# Refining a minibinder against a YdhG-like domain

The target was a YdhG-like domain-containing protein from an unclassified member of the Acidobacteriota. The binder was a helical miniprotein of 88 residues.

Target sequence: MPTVEGREARVWIDEYVNKAGKLSGVAKMVRALVKKAVAGCEEYVNPWKIPTFDLNGPLCFYMVTKEHVIFGFMRGAMLRDPRELLEGTGKYLRHVKLRSAADVRRSEVRALLEQAAKLNRKEPVTGTKVQMKQSRAAGTRKNGRRATTPD

Starting binder: MIFVNEFFEVFREAYGDKVEEEFVDVLLDKMDEYGLEELLKVDKYVKENREFAEEVLKKYKKKYPDNVKKAIAKALEELVEKVLEEEQ

A model of the two together, with the target as the first chain:
Amino acid sequence: MPTVEGREARVWIDEYVNKAGKLSGVAKMVRALVKKAVAGCEEYVNPWKIPTFDLNGPLCFYMVTKEHVIFGFMRGAMLRDPRELLEGTGKYLRHVKLRSAADVRRSEVRALLEQAAKLNRKEPVTGTKVQMKQSRAAGTRKNGRRATTPD
Amino acid sequence: MIFVNEFFEVFREAYGDKVEEEFVDVLLDKMDEYGLEELLKVDKYVKENREFAEEVLKKYKKKYPDNVKKAIAKALEELVEKVLEEEQ
């Protein structure tokens, strides 16, 4: 599926969150949280059919699974996370697993989002087509500890 | 999950519906490692070569019977390598 933007994306995402079953409320709350907390962001649907937010490049996304709403941060490895809510072992991407309205309301979740937005405003991600893409060294990239130096 | 794709379907048939969380964890790490574009090519490859993808997963399921995430990760790595070879 190609990237979907604008009004078509909003319609697609409306249906996506409405069809999320028991997690519909949680998904709607994540969507509303980002729209409210991040002025100037734009929602779109990426080619993997994931609702995603742009703010000077890709900012964050959310996915509904059977058990959670996954709330992901494209530069999550660069965020302060004293409560250790973030999961993931890659170079940049981190996510939080949200099961309830209470999880979405945690101030630590909003704090992660606000940090991510501040980072994108200060150091834009260039080239929207490379939003989750890095230089590939196939067969040499390993799971492991990452350097703390920013890109 | 709405973005269910061809290689998720291969894993779901092999492991049952409960595998979604393990698959998502691995997928997010692989998106970070290889990028969205490369994994889209792998998904297309699996659609066109379903039996090969099933054989790759069967191999790693047998090799790592108690570590579903490792089996999924190794299967995806092999499929990525196969896609890269066919691009050459």

The target's site combined strand residues, including Phe61, Met63, His95 and Lys97, with loops bearing Trp48, Thr65 and the stretch from Glu87 to Leu93. All structures and outcomes here were computed, and none was tested experimentally.

Each candidate was made from the working design, the best so far, and compared with it. Replaced residues always belong to the binder, and their contact partners to the target.

## 1. N5Y + D25E + L28F

Asn5 in helix 1 rested against Trp48. In helix 2, Asp25 formed a salt bridge with Lys97, and Leu28 packed against Phe61, Met63 and His95. This candidate was a far poorer predicted binder. Tyr5 found no steady partner, Glu25 kept the bridge, and Phe28 exchanged His95 for Ile70. The larger ring may have contributed to the accompanying shift in the binder's position.

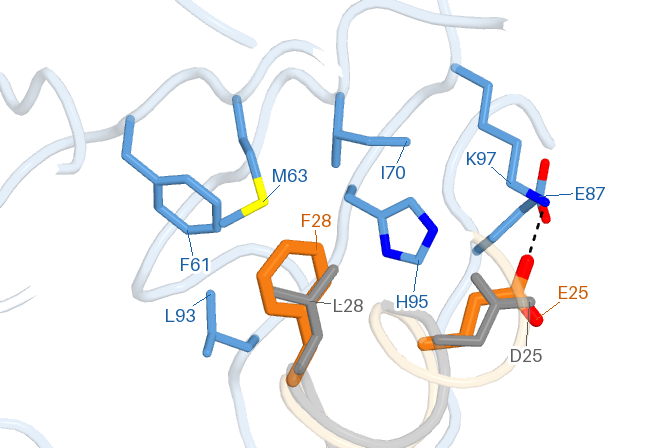
L28F and D25E near target Phe61, His95 and Lys97, with old side chains gray, new ones orange and target residues blue. Dashes in these pictures mark polar contacts in a single prediction; the text goes by what most predictions agree on, which may be fewer bonds.

## 2. E20N + D29Y + Y34E

All three positions lay in helix 2. Glu20 touched Thr65 and hydrogen-bonded to the Lys66 backbone, Asp29 hydrogen-bonded to Thr89, and Tyr34 grazed Arg136. Predicted affinity was much lower. Asn20 and Glu34 made no lasting contacts, while Tyr29 merely leaned on Thr89 and Gly90. Losing hydrogen bonds to two separate loops probably loosened the helix.

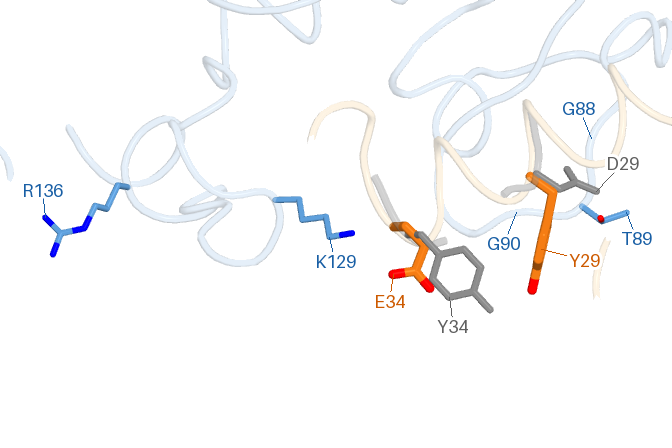
D29Y and Y34E with target Thr89, Gly90 and Arg136.

## 3. F3M + E20L + L39F

Phe3 in helix 1 lay against Trp48 and Met63, Glu20 bonded to the Lys66 backbone, and Leu39 in helix 3 touched Trp48. The candidate came out behind in the prediction. Met3 moved to Trp12, Tyr16 and Lys49, and Phe39 stayed on Trp48. Leu20 still reached Thr65, but its hydrocarbon side chain could not hydrogen-bond, a plausible cost.

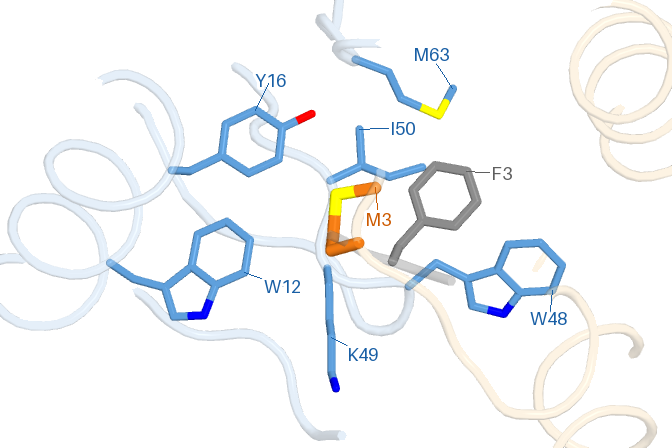
F3M among target Trp12, Tyr16, Trp48, Lys49 and Met63.

## 4. I2M + F3R + D32A

Ile2, in the N-terminal loop, touched Tyr16, and Phe3 met Trp48 and Met63. Asp32 in helix 2 hydrogen-bonded to the backbone of Lys91, Tyr92 and Leu93. These replacements were predicted to diminish binding sharply. Met2 reached Met63, Arg3 had no stable contact, and Ala32 only skimmed the loop. A carboxylate suits a row of backbone NH groups, so its removal was a likely cause.

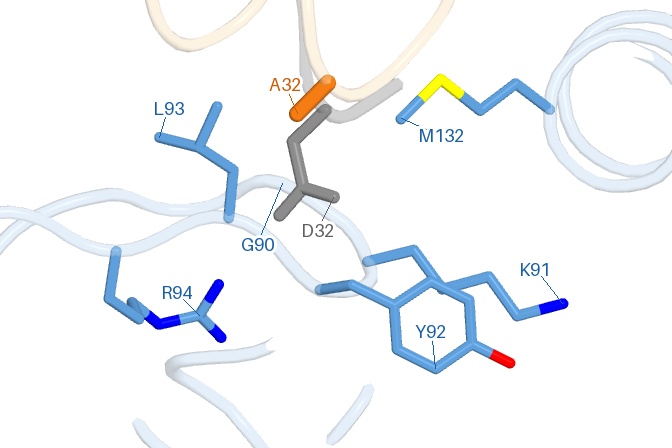
D32A beside the target loop from Gly90 to Arg94.

## 5. F3N + M31I + E38M

Phe3 contacted Trp48 and Met63, Met31 in helix 2 contacted Trp48 and Met132, and Glu38 in helix 3 paired with Arg136. Predicted affinity was essentially unchanged, and the working design stayed. Asn3 settled against Lys49, Ile31 brushed Val130 and Met132, and Met38 lost the salt bridge. None of the three original side chains seemed indispensable.

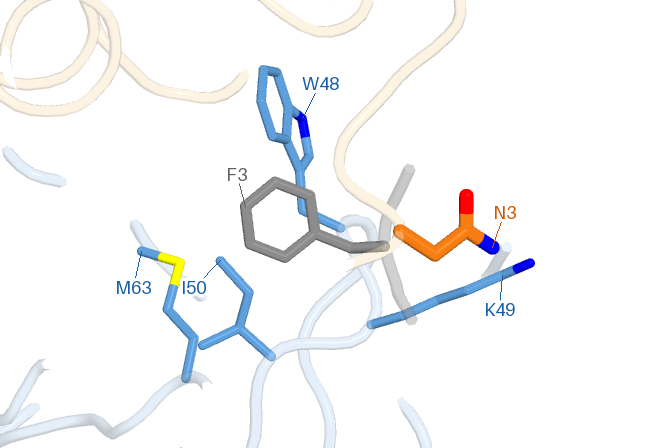
F3N with target Trp48, Lys49, Ile50 and Met63.

## 6. I2V + F3L + L39H

Ile2 sat against Tyr16, while Phe3 and Leu39 both touched Trp48. The result was a poorer predicted binder. Val2 found Met63, Leu3 had no steady partner, and His39 remained on Trp48. As the binder shifted, its Phe7 left Trp48 and its Glu21 lost hydrogen bonds to Thr65 and His68. A more polar neighbor may have suited the tryptophan less well.

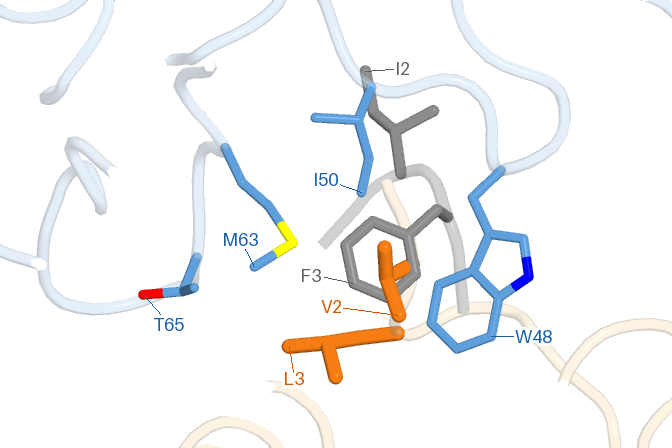
I2V and F3L near target Trp48, Met63 and Thr65, with the old binder laid onto the new pose.

## 7. F3I + F7Y + E20L

Phe3 and Phe7 in helix 1 both met Trp48, and Glu20 held the Lys66 backbone. Predicted affinity was lower. Ile3 kept only Met63, Tyr7 stayed on Trp48, and Leu20 again touched Thr65 without the hydrogen bond. That recurring loss suggested a role for Glu20, although its replacement was never tested alone.

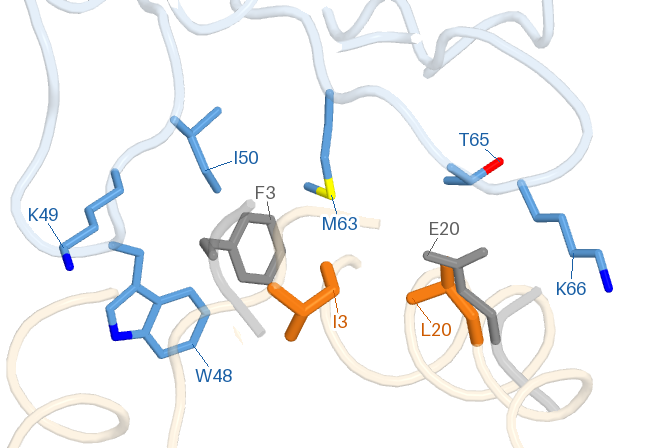
F3I and E20L with target Trp48, Met63, Thr65 and Lys66.

## 8. D29N + D32E + L40F

Asp29 and Asp32 bonded to the loop spanning Thr89 to Leu93, and Leu40 in helix 3 packed against Pro47 and Trp48. This candidate fell far behind in the prediction. Phe40 kept its partners, but neither Asn29 nor Glu32 retained the hydrogen bonds, and binder Asp25 parted from Lys97. Glutamate preserved the charge at position 32, so the loop probably required aspartate's shorter reach as well.

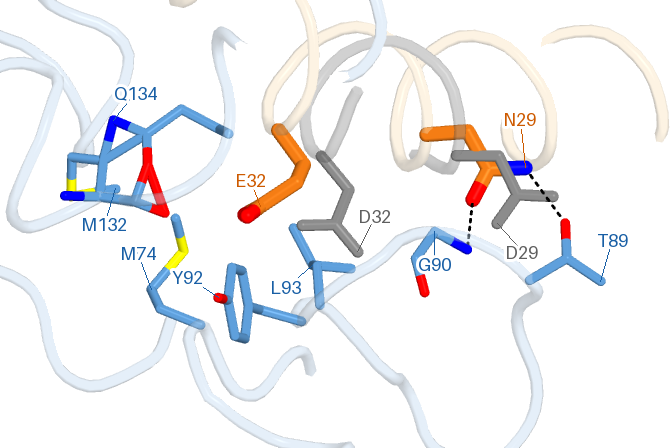
D32E and D29N near target Thr89, Gly90, Tyr92 and Leu93.

## 9. E20T + E21H + D29T

Glu20 bonded to the Lys66 backbone and Asp29 to Thr89. Glu21, also in helix 2, hydrogen-bonded to Thr65 and His68 and paired with Lys97. Predicted affinity was far lower. Thr20 lost steady contact, His21 grazed Glu67 and Lys97, and Thr29 still bonded to Thr89 but no longer to its backbone. The helix probably suffered from losing backbone bonds at both positions 20 and 29.

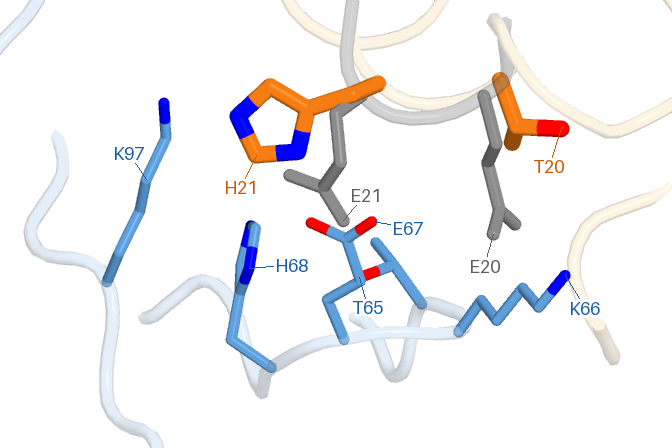
E21H and E20T with target Thr65, Lys66, His68 and Lys97.

## 10. I2D + F3P + E21D

Ile2 touched Tyr16, Phe3 touched Trp48 and Met63, and Glu21 engaged Thr65, His68 and Lys97. The candidate came out about level in the prediction and was not adopted. Asp2 and Pro3 barely reached Lys49, while Asp21 kept only the bond to His68. The salt bridge from position 21 therefore appeared dispensable.

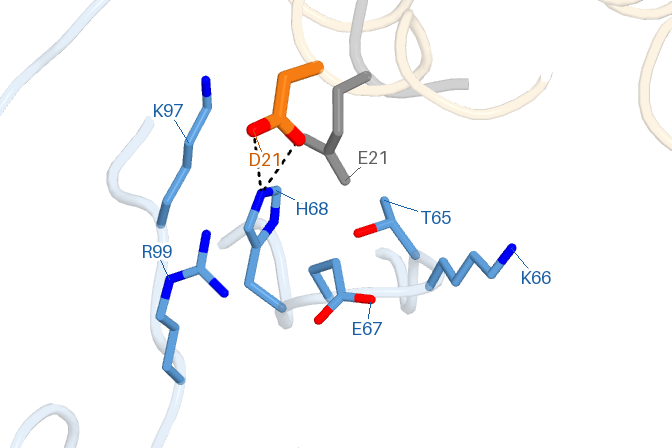
E21D with target Thr65, His68 and Lys97.

## 11. F3P + E21T + E77R

Phe3 again began on Trp48 and Met63, and Glu21 on Thr65, His68 and Lys97. Glu77 in helix 5 had no steady target contact. This was a better predicted binder and became the working design.

Pro3 nestled against Trp48, Ile50 and Met63, Thr21 lightly touched His68 and Lys97, and Arg77 remained free. The binder shifted: its Asn5 and Phe7 left Trp48, while its Leu36 gained a backbone hydrogen bond to that residue. This reseating may have helped, but proline had also appeared in the previous candidate and could not be credited alone.

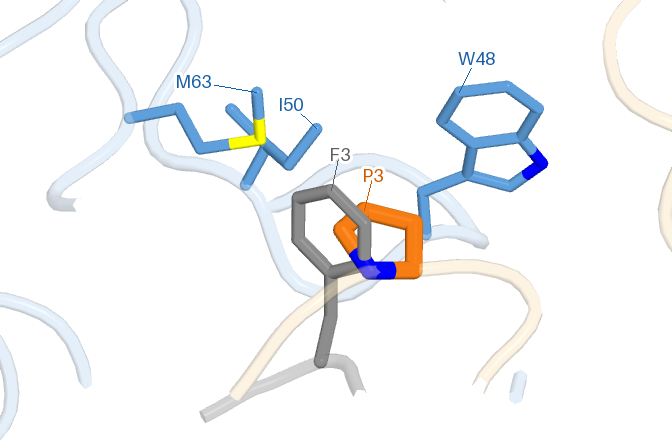
F3P near target Trp48, Ile50 and Met63, with the old binder laid onto the new pose.

## 12. L28T + D29L + L84Q

Leu28 now packed against Phe61 and His95, and Asp29 still bonded to Thr89. Leu84 in helix 5 made no steady target contact. The set was predicted to diminish binding greatly. Thr28 lost Phe61, Leu29 only brushed the loop, Gln84 stayed unengaged, and binder Leu36 lost its bond to Trp48. The chemistry was probably mismatched twice, with a polar group facing a hydrophobic patch and a hydrocarbon facing hydrogen-bond donors.

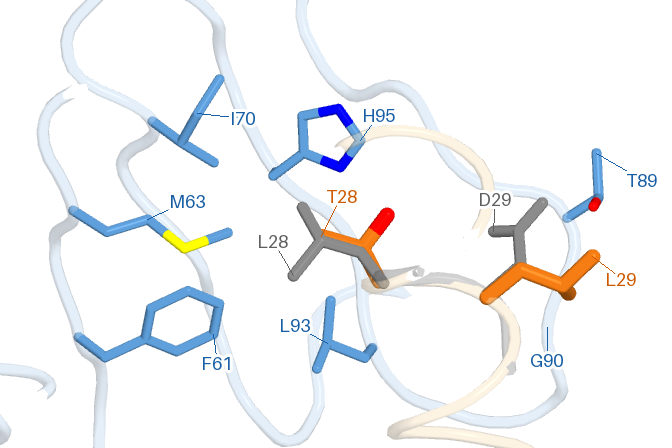
L28T and D29L with target Phe61, His95, Thr89 and Gly90.

## 13. I2S + D43L + E54K

Ile2 by now lay against Thr65. Neither Asp43 in helix 3 nor Glu54 in helix 4 contacted the target steadily. Predicted affinity was much higher, and all three replacements entered the working design.

Ser2 and Lys54 had no stable partners, and Leu43 only grazed Trp48. Helix 1 repositioned, bringing binder Val4 onto Met63 and Phe7 back onto Trp48, while Pro3 traded Ile50 and Met63 for Lys49. The new side chains' own contacts did not explain the gain, which may have come indirectly through this repacking.

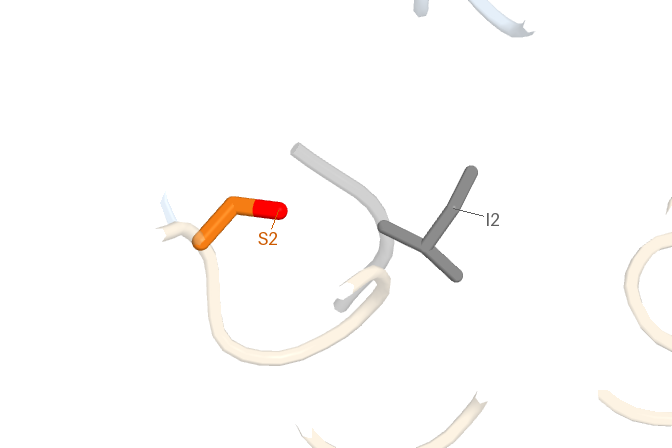
I2S, with the old binder laid onto the new pose and no target residue close enough to draw.

## 14. P3A + D25E + L28G

Pro3 touched Trp48 and Lys49, Asp25 bonded to His95 and paired with Lys97, and Leu28 covered Phe61 and His95. The candidate finished far behind in the prediction. No reliable binding arrangement emerged, so its contacts could not be read. Glycine removes a side chain and tends to destabilize helices, and either effect could have contributed.

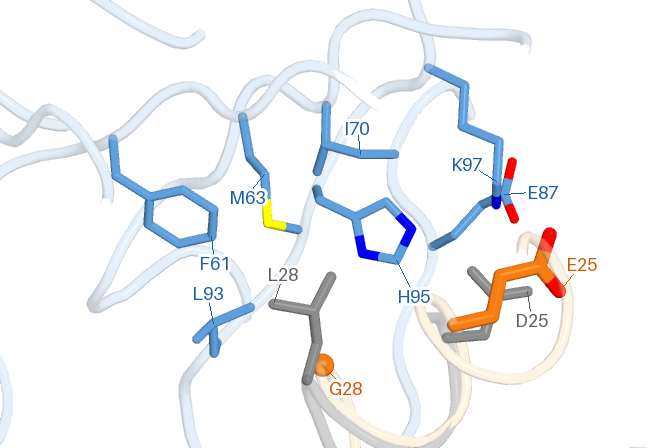
D25E and L28G near target Phe61, His95 and Lys97, with the variant laid onto the earlier design's pose.

## 15. V24S + L27W + L39R

In helix 2, Val24 rested on Thr65 and Leu27 on Trp48, which Leu39 also touched. These replacements made a much poorer predicted binder. Ser24 skimmed Ile70, Trp27 turned to Met63, and Arg39 lost steady contact. Binder Pro3 and Met31 also left Trp48, suggesting that added bulk and charge disrupted the hydrophobic cluster around it.

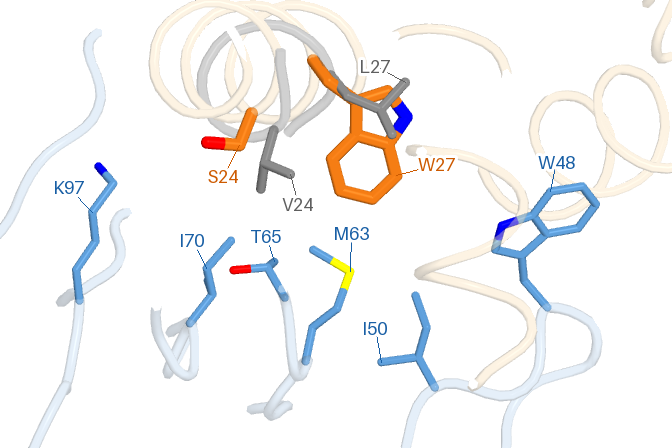
V24S and L27W with target Trp48, Met63, Thr65 and Ile70.

## 16. D25E + L28V + L40T

Asp25 engaged His95 and Lys97, Leu28 lay on Phe61 and His95, and Leu40 lay on Pro47 and Trp48. Predicted affinity was markedly lower. Glu25 kept the salt bridge but lost the His95 bond, Val28 exchanged His95 for Leu93, and Thr40 traded its packing for a hydrogen bond to Trp48. Binder Glu20 and Leu36 lost their hydrogen bonds too. Even modest changes in shape seemed to unsettle this surface.

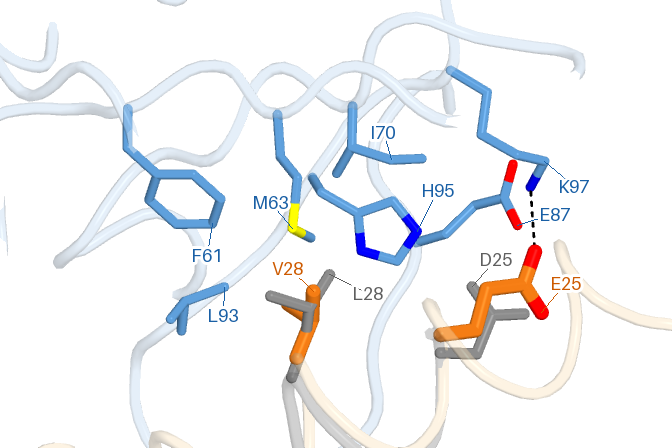
L28V and D25E with target Phe61, Leu93, His95 and Lys97.

## What the predictions favor

The best design was candidate 13, carrying I2S + F3P + E21T + D43L + E54K + E77R. It was a far better predicted binder than the start, with a confidently modelled interface.

Final binder: MSPVNEFFEVFREAYGDKVETEFVDVLLDKMDEYGLEELLKVLKYVKENREFAKEVLKKYKKKYPDNVKKAIAKALRELVEKVLEEEQ

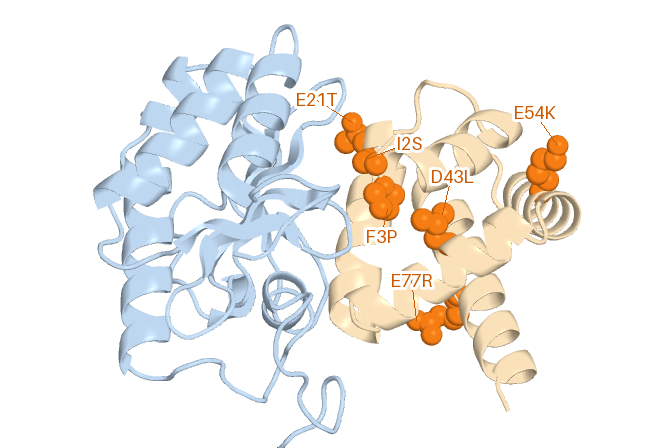
The final complex, with the target pale blue, the binder pale orange and side chains that differ from the start as orange spheres.

Because replacements always came in groups, preferences at single positions remained inferences. The predictions favored a hydrophobic cradle for target Trp48, built from binder Pro3, Val4, Phe7, Leu27, Met31, Leu36, Leu39 and Leu40. Against target Phe61 and His95 they favored leucine at position 28, as candidates with larger, smaller or polar residues there all fell far behind.

They also favored four acidic side chains on helix 2: Glu20 for the target's Lys66 backbone, Asp25 for its His95 and Lys97, Asp29 for its Thr89, and Asp32 for its Lys91 to Leu93 backbone. Binder positions 2, 3 and 21 offered more freedom, and both predicted gains included changes there and away from direct contact.

The changes to avoid, by these predictions, were lengthening Asp25 or Asp32, removing the carboxylates that held the target's loops, and putting bulkier or more polar residues in place of the leucines around its Trp48.